# Fitting a minibinder to a helix-turn-helix protein

The binder covers a largely helical surface of a helix-turn-helix protein from Eubacteriales, where nonpolar side chains lie among acidic and basic ones. All structures here are computed, and every effect on binding is a prediction, not a measurement.

Target sequence: MNSEELGKRIKEARLAKKMTQSELVGTFITRNMLSRIESGNACPSVKTLEYLAGRLDLPAGSLISDEVQGEEDPDRNAQQLITVKRLYKESDYSACIKAAEKLIGSEFEDEGQAITARCCIALSEKAMNSGDKAAAIKYAKQALELSDKGIYKSREISVDATLKLSEIAGGK

Starting binder, 67 residues: QNSDDISYEELKKKYKKRFKAFKRVFKLLKKQTGLSSEKVAKLLKSIFPNDIFDEMIEAFILYLLEN

Co-folded model of the target and the binder:
């Protein structure tokens, strides 16, 4: 990343928040220094970059990344849900659960929990088939807990999880 | 909840924020797949495993057709 690209990202983020240069810098650096940084004529120190990113409500890494800027992408959570669903369809249940964790606190939290519950059912069944009773119990209990959360309460999942726990307890 | 004659308008009001959020999912799927709106709506239903969201998904499909 060169200083011209970094400066452009800082300027665009500032303008997106409708801040003046003076409002952004406060007392940490001069407005003239910010102007030079935004034009690519000065490279900010790590300390200066962290200050500016904090004022812009961005992770500092988002300003130096080659990826899309760290401003809240309106499609980020929607894309994450699509990714979660793809992993579920691919039967990559462990990765699906990890991907669904990124939906916690988002507008899709309830959807992520509902999909995680189904991942847990599948993982519990897989663990039972491999003789790993401890993992089978863990996943079945997690599925049961999740089946009663949010707006997607699922009697089907609750019954499936309960049956798996009963099979494990009665298994010979 | 009571399922007795919950109207589409009541469902739309109840799930307003989710309908807006799922509209973004619909648009992304349409862009990524290049499929018609009808096929993308069908794909959206199949993304949610085993009818988890039947009531909301059916109301959301009506919302998409109106909006």
């Amino acid at each position: 990343m060169n200083s011209e690209e970094l400066g452009k990202r800082i300027k665009e983020a500032r303008l997106a928040k409708k801040m003046t240069q003076s409002e952004l810098v406060g007392t940490f650096i001069t407005r003239n220094m910010l102007s030079r940084i935004e034009s690519g004529n000065a490279c900010p120190s790590v300390k200066t970059l962290e200050y500016l990113a904090g004022r812009l409500d961005l992770p500092a890494g988002s300003l130096i990344s080659d990826e899309v800027q760290g401003e809240e992408d309106p499609d980020r959570n929607a894309q994450q849900l699509i990714t979660v669903k793809r992993l579920y369809k691919e039967s990559d249940y462990s990765a699906c659960i990890k991907a669904a964790e990124k939906l916690i606190g988002s507008e899709f939290e309830d959807e992520g929990q509902a999909i995680t519950a189904r991942c847990c059912i599948a993982l519990s069944e897989k663990a039972m088939n491999s003789g790993d009773k401890a993992a089978a119990i863990k996943y079945a209990k997690q599925a049961l807990e999740l089946s009663d959360k949010g707006i997607y309460k699922s009697r089907e999942i609750s019954v499936d999880a309960t049956l798996k726990l009963s099979e494990i307890a009665g298994g010979k | 909840q009571n399922s007795d004659d919950i109207s589409y308008e009541e469902l739309k009001k109840k799930y307003k924020k989710r309908f807006k959020a799922f509209k973004r999912v619909f648009k992304l799927l349409k862009k990524q797949t290049g499929l018609s709106s009808e096929k993308v709506a069908k794909l959206l239903k199949s993304i949610f495993p085993n009818d988890i969201f039947d009531e909301m998904i059916e109301a959301f499909i009506l919302y998409l057709l109106e909006n």

Binder helix 1 runs from target I151, past acidic D110 and E111, to A78 and I82. Helix 2 and the following loop face target K85, R118 and Y152. All substitutions are in the binder, and all residues numbered 74 or higher are the target's.

## Helix 2 and its neighbors

F53V is likely on par with the starting design. This loop phenylalanine lies against target A114 and Y152, whereas valine reaches only Y152, so the A114 contact appears dispensable. The starting design stays.

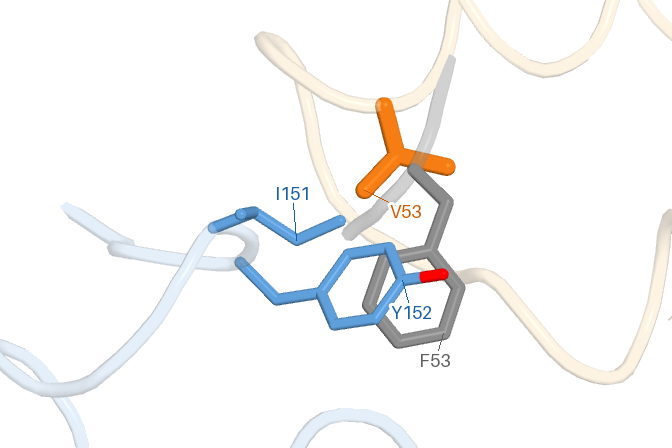
F53V near target I151 and Y152, with the old binder overlaid on the new pose, the old side chain gray, the new orange and target residues blue. Only one of the repeated predictions is pictured each time, with dashes for its possible hydrogen bonds; only those that persist from model to model count as bonds in the text.

When P49M and N50H are modeled together, the stability of the complex is about unchanged. The binder shifts: position 49, ending helix 2, loses target R118, while H50 settles against Y88. One contact may offset the other, and neither substitution is kept.

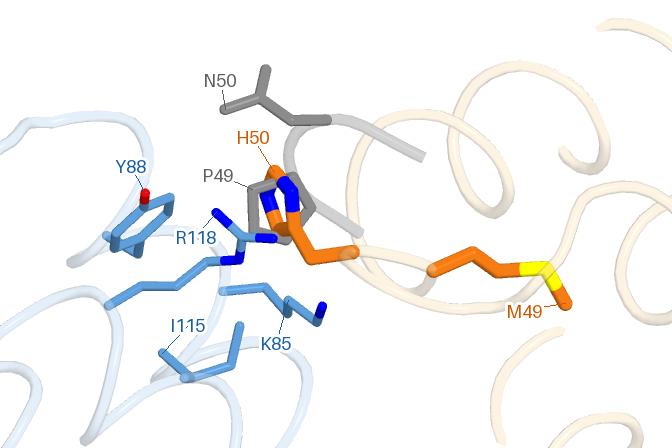
P49M and N50H near target K85, Y88, I115 and R118, with the old binder overlaid.

Predicted binding by the L28F, L29K, I47M, F48W mutant trails that of the starting design. No reliable pose emerges. Both helix 1 leucines originally touch target I82, so added bulk and charge may fit poorly there, but the helix 2 changes could also be responsible. All four are dropped.

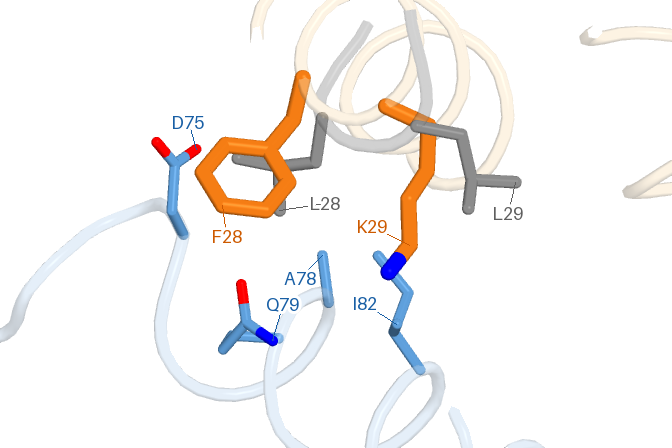
L28F and L29K overlaid on the earlier pose, near target D75, A78, Q79 and I82.

I47L looks like a wash in the model. Leucine still rests on target K85, though the hydrogen bond from the binder backbone disappears, suggesting that this bond matters little. I47 stays.

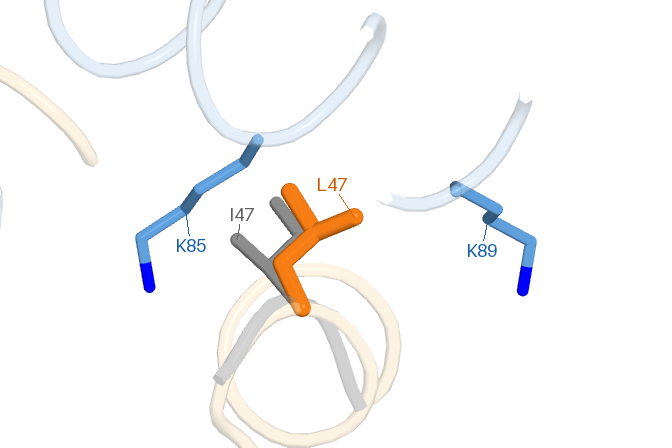
I47L beside target K85 and K89.

## Helix 1 and the acidic patch

Judged against the starting design, F22L with I47A confers diminished predicted binding. F22 in helix 1 contacts target L81, F108 and E111, and I47 contacts K85. Shrinking both plausibly removes too much packing, although the mutant has no dependable pose to confirm this. The pair is discarded.

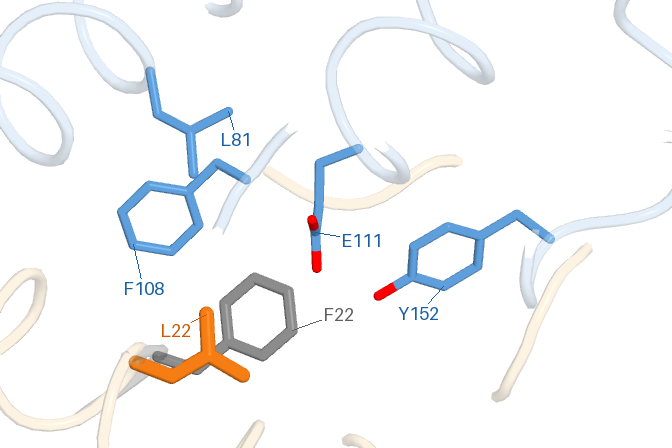
F22L among target L81, F108, E111 and Y152.

In the F22W mutant, binding is predicted to be stronger than in the starting design. Tryptophan has a ring NH that phenylalanine lacks, and it hydrogen-bonds to target E111. That bond probably outweighs the loss of the former packing and of binder M56's contact with Y152. This becomes the best design so far.

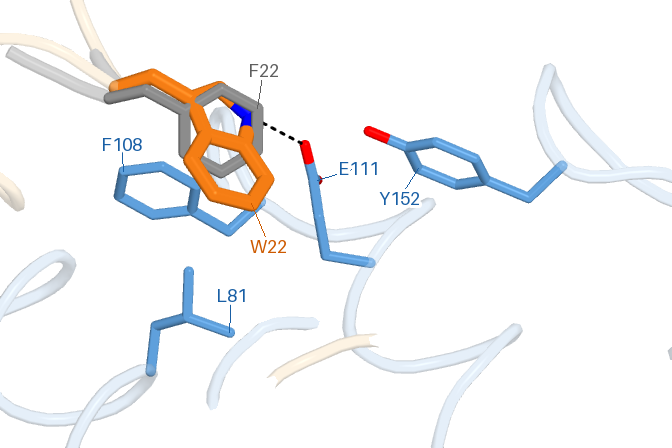
F22W among target L81, F108, E111 and Y152.

Y15G with D51E likely makes a poorer binder, and its placement is uncertain. Glycine removes the ring that covers target I151 and tends to loosen helices. Loop residue D51, which can pair with target R118, also lies near the like-charged E156. Either change could contribute, and neither is kept.

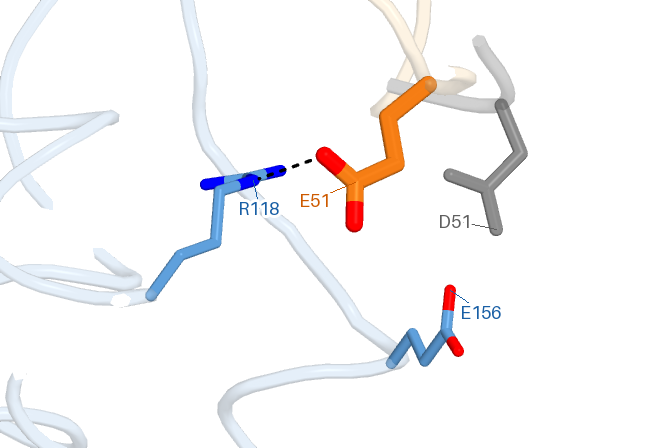
D51E near target R118 and E156.

When N2Y and R18K are modeled, the complex is stabilized. Position 2 makes no lasting contact before or after. Lysine keeps arginine's contacts with target I151, E111 and the E107 backbone, loses the D110 salt bridge and lies against E111, while binder W22 gains Y152. Position 18 seems the likelier cause, but is not tested alone. Both carry forward.

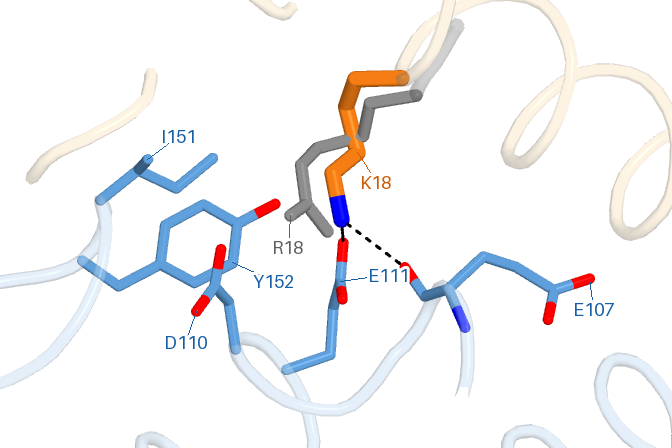
R18K among target E107, D110, E111, I151 and Y152.

## The edges of the interface

Predicted binding by the L28V, Q32E, S46K, D51E mutant surpasses that of the best design so far. The direct contacts do not explain why: V28 loses target A78, E32 loses the hydrogen bond to Q79, K46 finds no steady partner, and E51 approaches acidic E156. The gain may be indirect, since binder W22 now nestles against target L81, F108 and E111. All four are kept, so D51E is evidently tolerable in this setting.

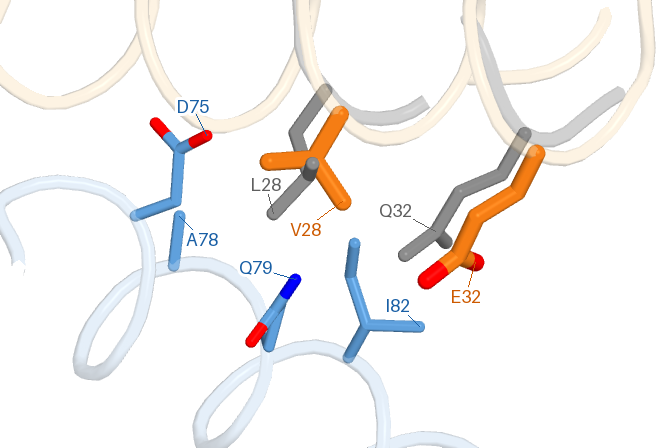
L28V and Q32E near target D75, A78, Q79 and I82.

P49G with N50D looks like a large improvement in the model. P49 only grazes target K85 and N50 has no regular partner, but D50 forms a salt bridge with that lysine. Glycine makes no stable contact and may free the loop to turn. Binder F48 also gains target I82, and I52 gains Y88. The pair shares the credit and joins the best design so far.

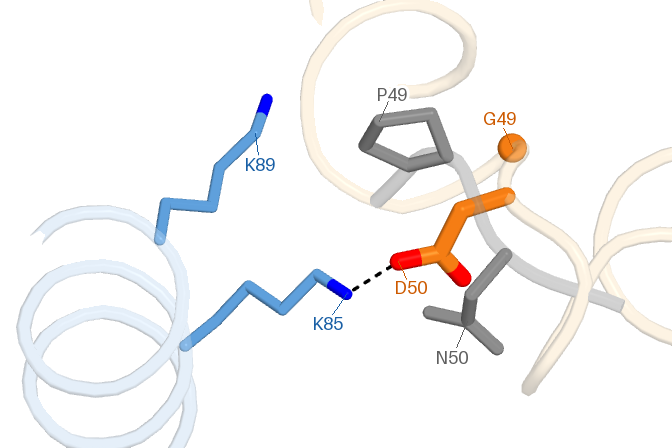
P49G and N50D near target K85 and K89.

## Contacts across the central face

Judged against the best design so far, Y15F, A21M, I47W and F53K together confer greatly diminished predicted binding. F15 loses target Y152, M21 keeps alanine's partners, and W47 lies on I82 and K85. K53 gives up E111 and I115 and bonds to the backbone of G150 and I151. The binder shifts, and its R24 and K31 lose their salt bridges to target D75. New bridges elsewhere apparently cannot compensate, and the set is dropped.

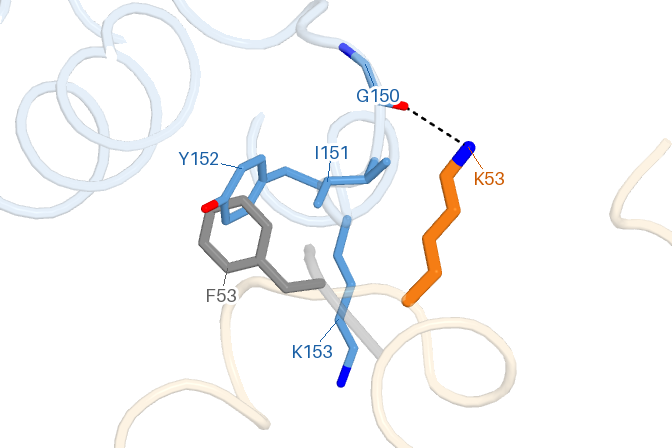
F53K near target G150, I151, Y152 and K153, with the old binder overlaid.

In the K18E, E32D mutant, binding is expected to be far weaker, with no trustworthy pose. E32 hardly reaches target Q79, whereas K18 pairs with E111. Repulsion between E18 and the acidic patch is therefore the likelier explanation. Neither is adopted.

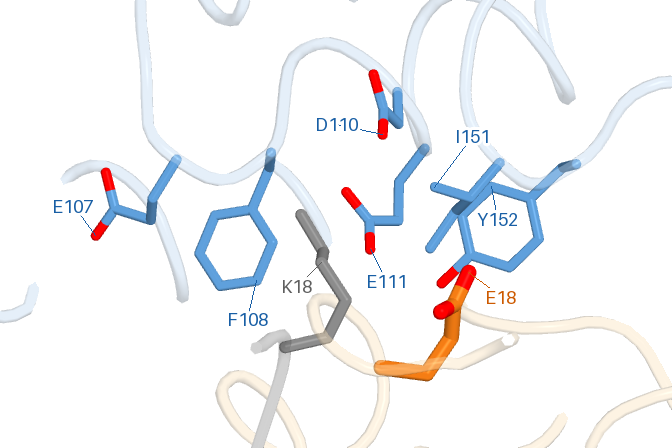
K18E overlaid on the earlier pose, near target E107, F108, D110, E111, I151 and Y152.

F48H with F53Y likely makes a much poorer binder. F48 packs against target L81, I82 and K85, but the more polar histidine only brushes K85. Y53 exchanges its packing for a hydrogen bond to the I151 backbone. Lost nonpolar contact at either site could explain the result, and both phenylalanines stay.

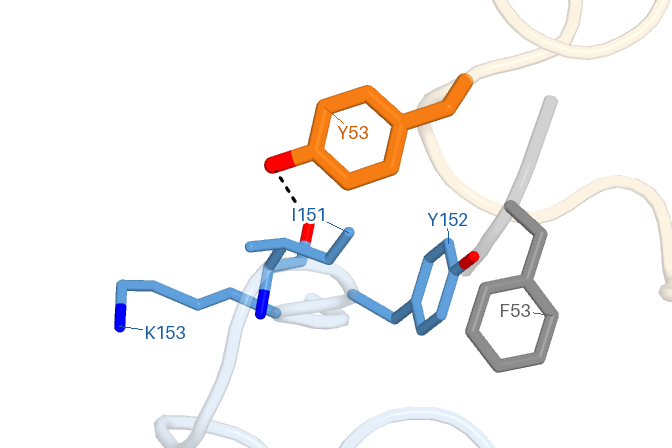
F53Y near target I151, Y152 and K153, with the old binder overlaid.

When F48V and E51K are modeled, the complex is strongly destabilized. Valine, like histidine, loses target L81 and I82, again suggesting a need for a large nonpolar group. However, K51 also brings positive charge toward target R118, where E51 lightly touched Y88. The pair is set aside.

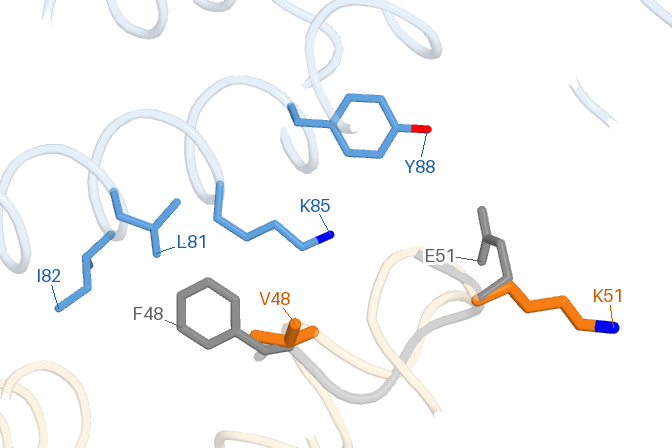
F48V and E51K near target L81, I82, K85 and Y88.

Predicted binding by the K14S, V25N, I52M, F53W mutant falls far behind that of the best design so far, and no convincing pose is found. Asparagine puts a polar amide where valine meets target A78, I82 and F108, a plausible mismatch. K14 only skims I151, but both loop changes alter packing residues, so the cause is unresolved. None is kept.

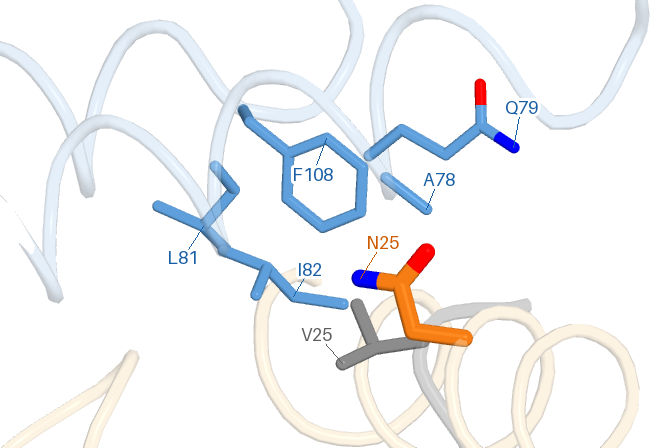
V25N overlaid on the earlier pose, near target A78, Q79, L81, I82 and F108.

D54N with M56N, in helix 3, looks like a large step backward in the model. Position 54 has no steady target contact either way, and N56 still touches target Y152, although binder Y15 no longer does. Asparagine may suit that ring or the helix less well, but the contacts hardly account for so large a loss. Both are dropped.

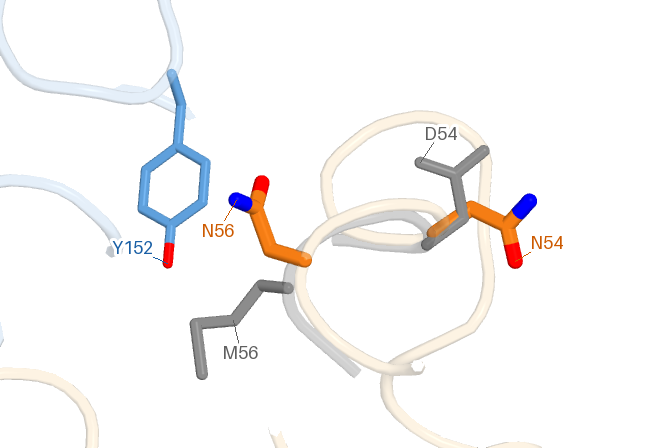
M56N and D54N near target Y152.

## What the target wants from a binder

The best design overall carries N2Y, R18K, F22W, L28V, Q32E, S46K, P49G, N50D and D51E. It has a confidently modeled interface and is predicted to bind far better than the start.

Final sequence: QYSDDISYEELKKKYKKKFKAWKRVFKVLKKETGLSSEKVAKLLKKIFGDEIFDEMIEAFILYLLEN

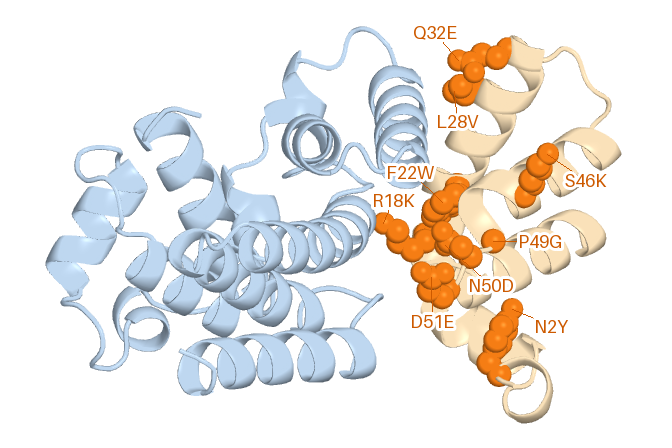
The final complex, with the target pale blue, the binder pale orange and side chains that differ from the start as orange spheres.

The predictions favor nonpolar packing bordered by complementary charges. Binder V25, V28, L29 and F48 gather around target I82, while Y15, F53 and M56 cover Y152. Position 22 favors tryptophan, which both packs and hydrogen-bonds to target E111. Positive side chains suit position 18, facing E111, and positions 24 and 31, facing D75. An aspartate at 50, following glycine, complements target K85.

The models argue against an acid at 18, polar residues at 25 or 56, and smaller side chains at 15, 22 or 48. These cautions are inferences, because each comes from a mutant with several substitutions.